Interviewer: A lone histidine sits among the prolines, methionines and other oily side chains of this site on the toxin CcdB, and a 90-residue minibinder is modelled against it.

The target sequence is: MEQYFAYANEGNGKKAYPWLINMQHPVANVMKHVLVAPAVELSQLGGIRPPAKVCPVVEIAGKSCVVMMHMLSGISSKELGERVADLTNSSASLRDALDFLISGY

The starting binder is: MLKPSEIEEVAEILKNNGFSDKDIKVIKKLLRKPVVDEDILGYIWVEISKVMKSKVKSPVYSDKIPEALKKALKIYSEVVKKVKKVQANN

A model of the two together, with the target as the first chain:
């Protein structure tokens, strides 16, 4: 599993959160669980953006999606499906959101 | 800085959306900062999102969570609109 890539959600909530963003460094890929943040299409939120500092907007499969970093969770690696997007261009915003949640700035 | 009356207007928005006095007190603390900047707005979003998600008695990745998040975003948007209107007039 590649860090800062979007994967299909094959687990609970896949209708609401079709994409899971892997935040875990590949050195930890031997573990049964992966750290992911769910992504929701911006249109599903009525076009209202939460603050970008917490919830970055990224492009996945040609659609603007909001990454809910405050919903970061450890899940079974079996719940990750196919790799669908490379989000490394957004790695700074994704990491900054995580850092904000951990450090408060 | 928001005046006490302006903070109470935001508190009323939260109360009308089912926030408890305890949850409102947390958000009022954030509104008392000298400037409600993007960091403070981020903290306010996390608190509003937390309160609205806590009303869903389902797993974190439940299909019911997006409706709670849409409600949280609507509430957050009202709060931000009020805060920004106040700070623009000062």
């Amino acid at each position: 599993m590649e860090q800062y890539f979007a994967y299909a959600n094959e687990g609970n909530g896949k209708k609401a959160y079709p994409w899971l963003i892997n935040m875990q460094h590949p050195v930890a890929n031997v573990m049964k669980h992966v750290l992911v943040a769910p992504a929701v299409e911006l249109s599903q939120l009525g076009g209202i953006r939460p603050p970008a500092k917490v919830c970055p907007v990224v492009e996945i499969a040609g659609k603007s999606c909001v990454v809910m970093m405050h919903m970061l969770s450890g899940i079974s690696s079996k719940e990750l499906g196919e790799r669908v997007a490379d989000l490394t261009n957004s790695s700074a915003s994704l990491r900054d959101a995580l850092d904000f949640l951990i450090s408060g700035y | 800085m928001l005046k006490p009356s302006e903070i109470e207007e935001v508190a009323e928005i939260l109360k009308n959306n089912g926030f408890s006095d305890k949850d409102i007190k947390v958000i009022k603390k954030l509104l008392r900062k000298p400037v409600v900047d993007e960091d403070i707005l981020g903290y306010i979003w996390v608190e509003i999102s937390k309160v609205m998600k806590s009303k869903v008695k389902s797993p974190v990745y439940s299909d019911k969570i997006p409706e709670a998040l849409k409600k949280a975003l609507k509430i957050y948007s009202e709060v931000v609109k009020k805060v920004k209107k106040v700070q623009a007039n000062n």

How is each design judged?

Designer: Against the parent, meaning the best design so far. All structures and changes in binding are computed predictions, with nothing measured at the bench.

Interviewer: What does K53Q/K70Q do to the binder?

Designer: Predicted binding is about unchanged, so the parent stays. Binder K53 in helix 3 rests against target M71, and K70 in helix 4 against target L45. The glutamines only graze the target, which suggests neither lysine contact contributes much.

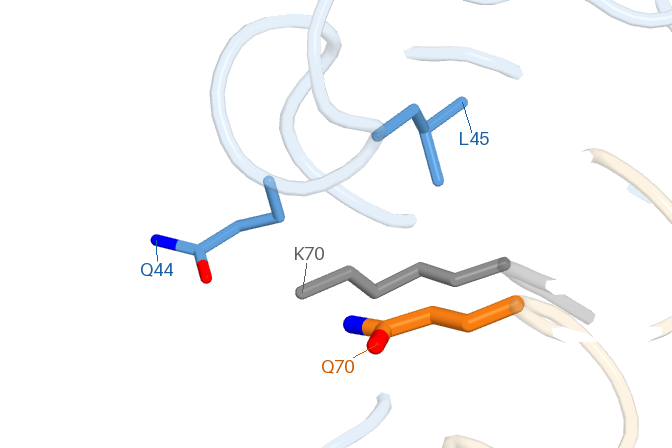
K70Q near target Q44 and L45, with the old side chain gray, the new one orange and target residues blue. Dashes in these pictures mark polar contacts in a single prediction; the discussion ignores those that don't recur across predictions.

Interviewer: And S77D, in helix 4?

Designer: There is no clear predicted gain or loss, and it is set aside. The aspartate sits against target I48, which the serine only brushes, while binder Y61 loses contact with target S73.

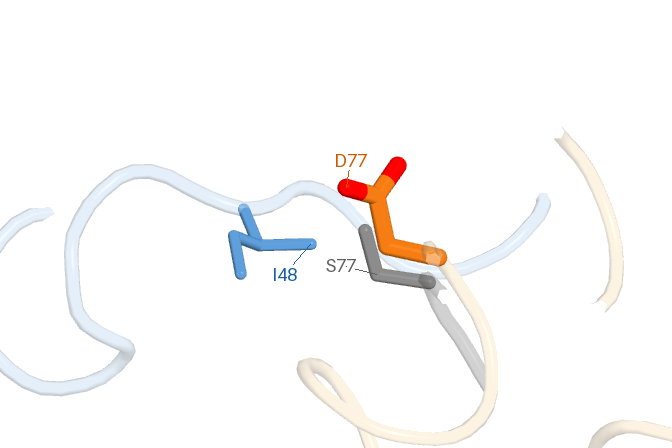
S77D beside target I48.

Interviewer: What about D39Q/W45Y, in helix 3?

Designer: Predicted stability holds level, and neither is kept. Q39 trades a salt bridge with target K53 for contact with Y105 and a hydrogen bond to the G104 backbone. Y45 keeps the tryptophan's contacts with target P50, P51, V54 and H70 and hydrogen-bonds to that histidine, but binder S49 and Y61 each lose a hydrogen bond. These exchanges may cancel.

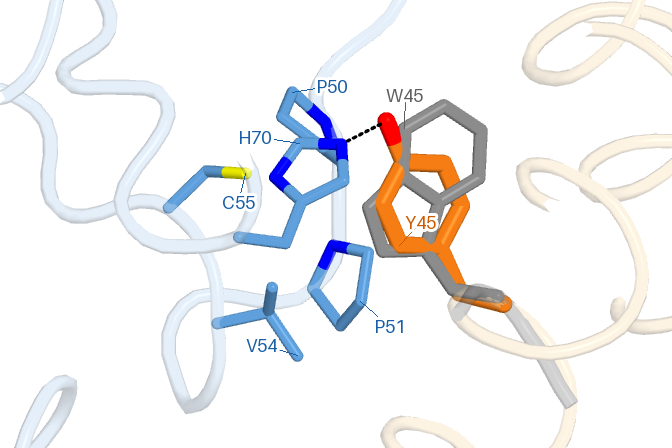
W45Y among target P50, P51, V54, C55 and H70.

Interviewer: How does L41F/Y43N fare, in the same helix?

Designer: It makes little predicted difference, so the parent remains. Either residue at 41 only skims target P51. N43 gives up the tyrosine's packing against target F100 and G104 but still hydrogen-bonds to the G104 backbone, and binder D39 picks up target Y105, perhaps compensating.

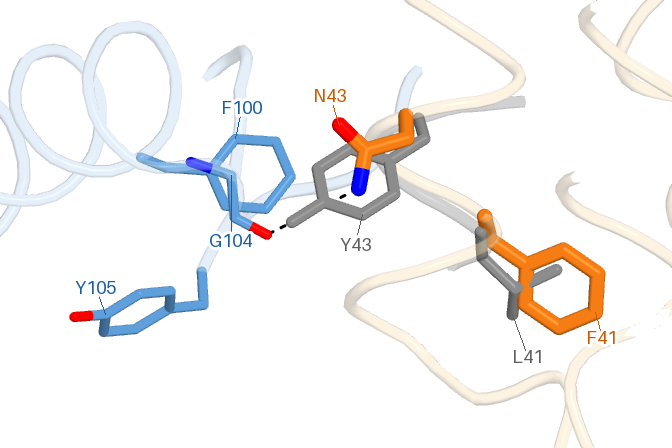
L41F/Y43N with target F100, G104 and Y105.

Interviewer: What comes of I65D, in helix 4?

Designer: A predicted gain, and this becomes the parent. The isoleucine lies against target Y17 and M71, whereas the aspartate both touches Y17 and hydrogen-bonds to it. A tyrosine offers a hydroxyl as well as a ring, so a polar partner plausibly suits it. Elsewhere, binder Y43 and D63 gain hydrogen bonds to the target backbone, while Y61 loses one.

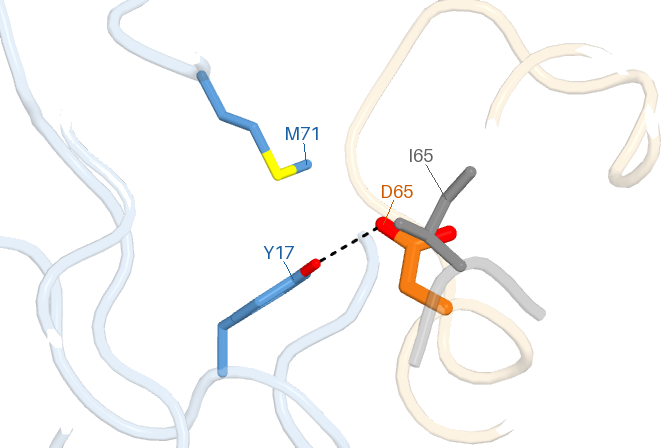
I65D beside target Y17 and M71.

Interviewer: And Y61F/D65I?

Designer: That pair is predicted to destabilize the complex and is dropped. In the binder's loop, F61 still nestles among target Y17, L20, P38 and M71 and gains a backbone hydrogen bond with G13, but it has no hydroxyl to bond to the M71 backbone. I65 forfeits the hydrogen bond to target Y17. Undoing the earlier substitution could explain the loss by itself, so the cost of Y61F is uncertain.

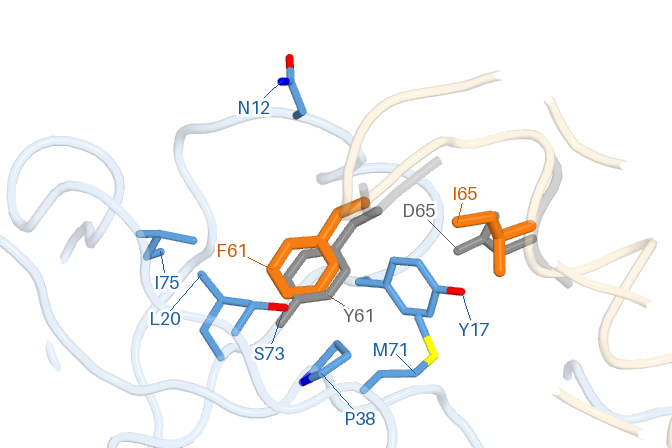
Y61F/D65I with target residues including Y17, L20, P38 and M71.

Interviewer: What happens with W45V?

Designer: The predicted loss is large, and the parent keeps its tryptophan. That ring spans target P50, P51, V54, C55 and H70, while with valine the binder cannot be placed reliably at all. Presumably a short, branched side chain cannot cover this patch.

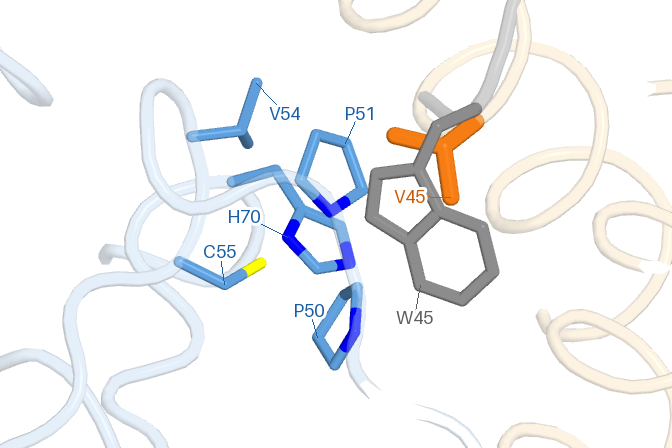
W45V with target P50, P51, V54, C55 and H70.

Interviewer: How about Y76W/S77D, in helix 4?

Designer: Together they are predicted to stabilize the complex, and both carry forward. Y76 reaches only target P51, whereas the broader tryptophan covers P50 too, and proline rings stack well on aromatic faces. D77 adds contact with target I48. Since S77D alone is neutral in the starting binder, the tryptophan is the likelier contributor, though it is never tried alone.

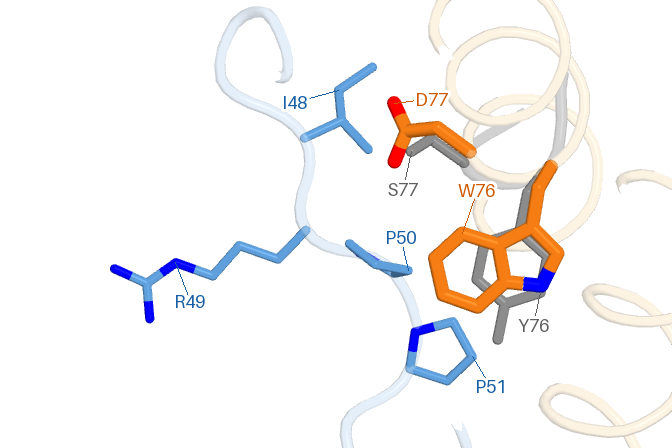
Y76W/S77D along target I48, R49, P50 and P51.

Interviewer: What does W45F do?

Designer: It brings a predicted gain and joins the parent. Phenylalanine keeps target P50, P51, V54 and H70 and adds C55, although binder S49 loses its hydrogen bond to H70. Given the valine result, this patch seems to want an aromatic ring, and a compact one may fit more comfortably.

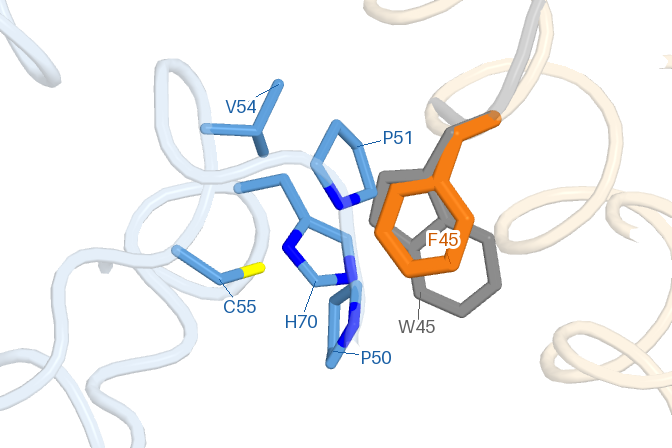
W45F among target P50, P51, V54, C55 and H70.

Interviewer: And P66F/K70L, in helix 4?

Designer: This design is predicted to stabilize the complex, making it the new parent. P66 touches target A16, while F66 also lies against Y17 and hydrogen-bonds to it through the backbone, which now has the amide hydrogen proline lacks. L70 meets target L45, where the lysine only brushes Q44. Binder F45 and V46 shed some contacts, but the added hydrophobic packing may outweigh that. Neither substitution can be credited separately.

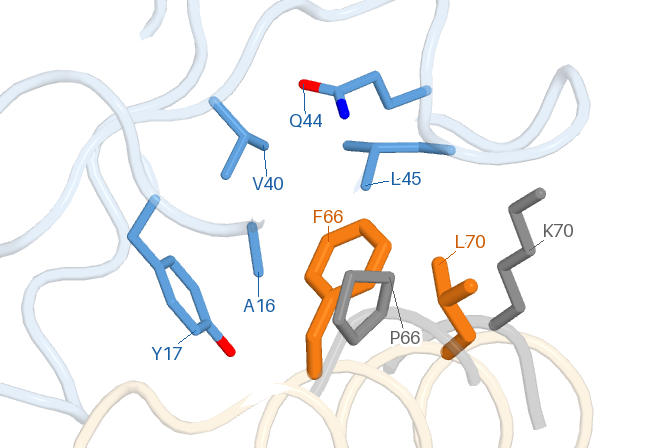
P66F/K70L with target A16, Y17, V40, Q44 and L45.

Interviewer: What about G42F, in helix 3?

Designer: A large predicted loss rules it out. The glycine hardly reaches target P51, V54 and F100. Phenylalanine presses against them and L101, but neighbouring binder Y43 loses its hydrogen bonds to the target backbone at F100 and G104. The ring probably wedges apart surfaces that otherwise sit close.

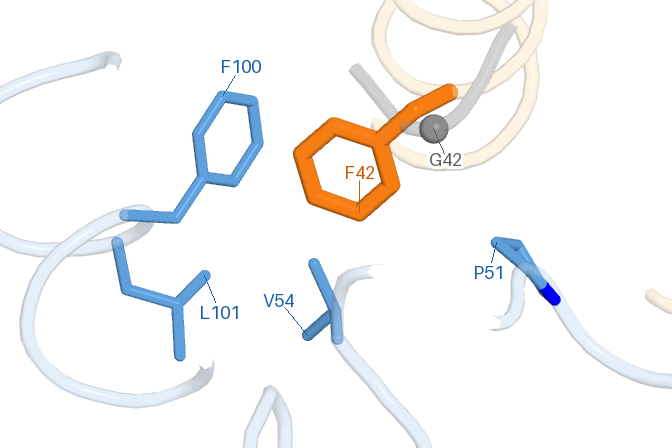
G42F among target P51, V54, F100 and L101.

Interviewer: How does S49E/D77N turn out?

Designer: It is predicted to destabilize the complex severely and is discarded. In helix 3, E49 contacts and hydrogen-bonds to target H70, which the serine only skims, and N77 stays against target I48. However, binder D39 loses its packing with target K53, and Y43 loses its bond to target F100 and contact with Y105. The longer glutamate might shift helix 3, but the substitutions are not separated.

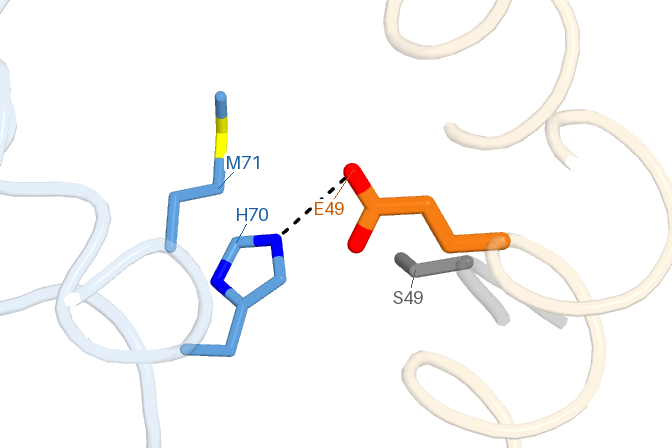
S49E beside target H70 and M71.

Interviewer: And D39V/D63F?

Designer: The result is a predicted loss, so the parent stands. V39 still touches target K53 and F100 and adds Y105, but cannot form the salt bridge to K53. Position 63, in helix 4, has only glancing contact before and after. The missing charge pair is a plausible cause, though F63 may share the blame.

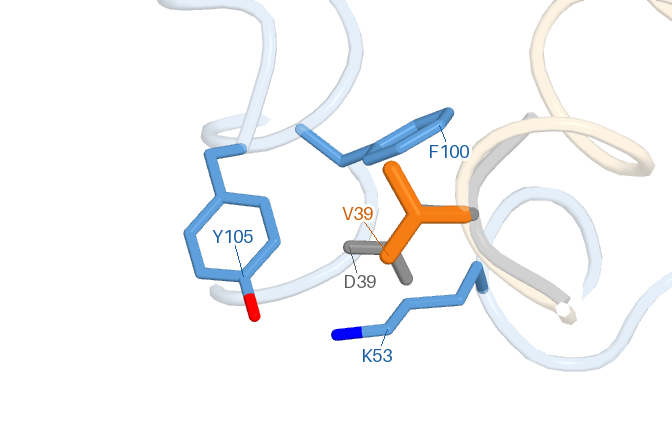
D39V with target K53, F100 and Y105.

Interviewer: What follows from D39T/K53R?

Designer: These are predicted to destabilize the complex, and neither is adopted. T39 preserves the packing but loses the salt bridge to target K53. The binder's own K53 has no steady contact, while R53 reaches target M71. Binder D65 and F66 also lose their hydrogen bonds to target Y17, so several explanations are possible.

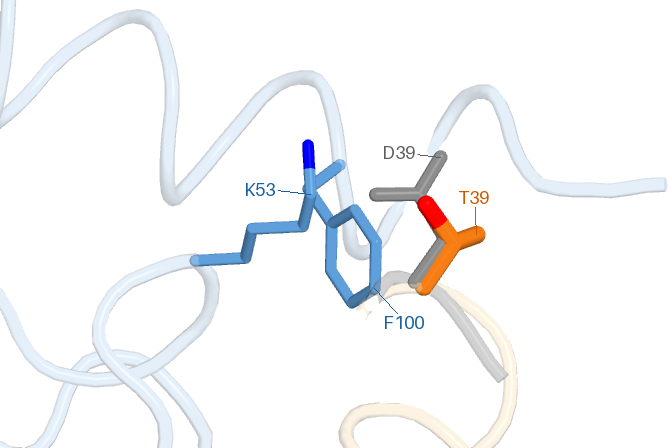
D39T beside target K53 and F100.

Interviewer: What does G42Y give?

Designer: A steep predicted loss, so glycine stays. The tyrosine contacts target P51, K53 and F100, while binder W76 comes off target P50. As with phenylalanine, the likely trouble is bulk where there is little room.

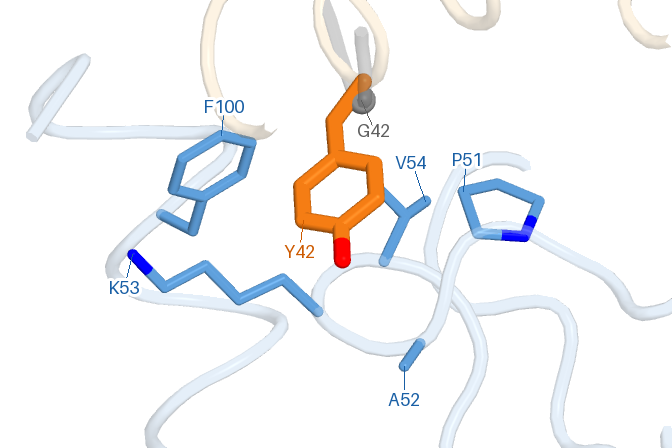
G42Y among target P51, A52, K53, V54 and F100.

Interviewer: How about E47R/S62A?

Designer: It shows a predicted loss and is left behind. Position 47 in helix 3 makes no lasting target contact either way. Loop position 62 goes from grazing target A16 and Y17 to grazing G13 and Y17. The contacts do not explain this result.

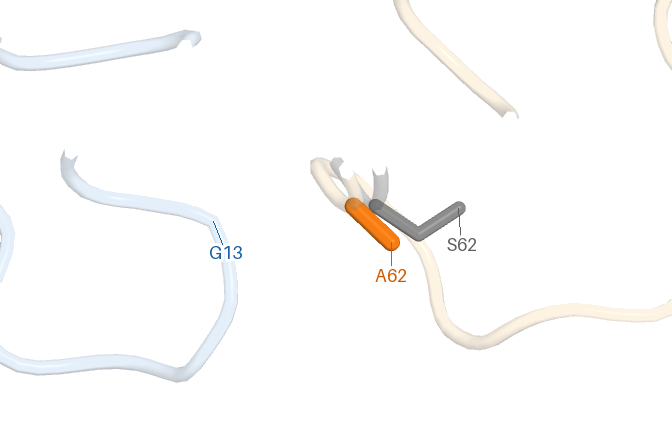
S62A near target G13.

Interviewer: And L30W/V60R?

Designer: Predicted binding is much the same, so the parent is retained. In helix 2, W30 rests on target Y105 as the leucine does. In the loop, V60 only brushes target S73, whereas R60 lies against I75 and forms a salt bridge with E79. Binder F66 loses its hydrogen bond to target Y17, which may offset those additions.

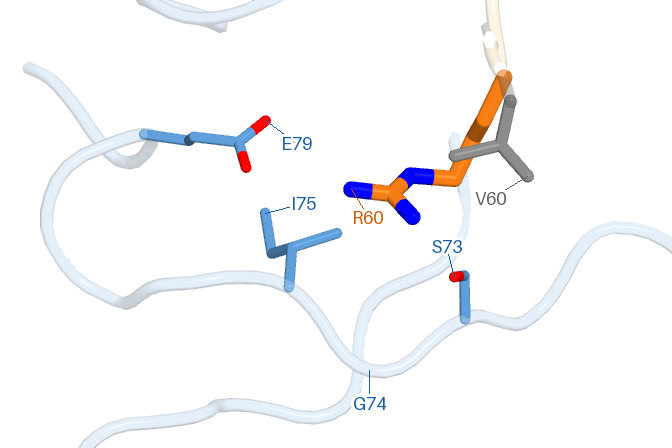
V60R with target S73, G74, I75 and E79.

Interviewer: Which design comes out best overall?

Designer: The one carrying W45F/I65D/P66F/K70L/Y76W/S77D. It shows a large predicted gain over the start, and its interface is modelled with confidence.

Its sequence is: MLKPSEIEEVAEILKNNGFSDKDIKVIKKLLRKPVVDEDILGYIFVEISKVMKSKVKSPVYSDKDFEALLKALKIWDEVVKKVKKVQANN

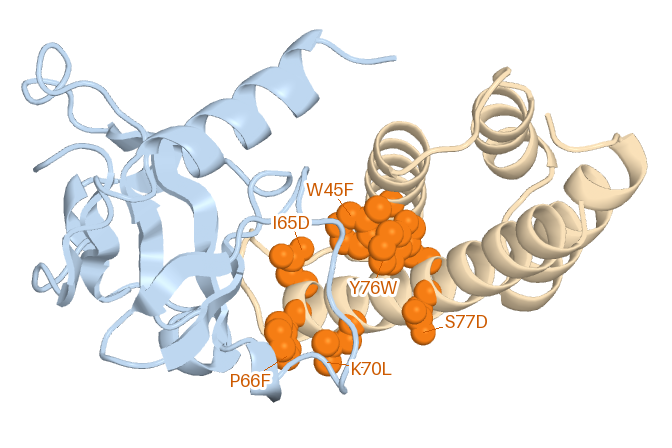
The whole final complex, with the target pale blue, the binder pale orange and side chains that differ from the start as orange spheres.

Interviewer: So what does this target want from a binder?

Designer: The predictions favor two helices and a loop that combine hydrophobic packing with well-placed hydrogen bonds. In binder helix 3, they favor an aromatic ring at 45, preferably phenylalanine, against target P51, V54 and H70. Binder Y43 bonds to the target backbone at F100 and G104, and D39 pairs with target K53. Designs with asparagine at 43 or glutamine at 39 hold level, so other polar residues may serve there. In the loop, Y61 fills a hydrophobic patch and bonds to the backbone of target M71.

In helix 4, they favor aspartate at 65 as a hydrogen-bond partner for target Y17, followed by a hydrophobic face. Binder F66 and L69 meet that tyrosine, L70 and L73 meet target L45, and W76 covers target P50 and P51.

They argue most clearly against shrinking position 45 to valine or putting a ring in place of G42. Paired substitutions also counsel caution with glutamate at 49 and with valine or threonine at 39. Extra contacts alone promise little, and the predictions favor adding them where the hydrogen bonds to target Y17, F100 and G104 survive.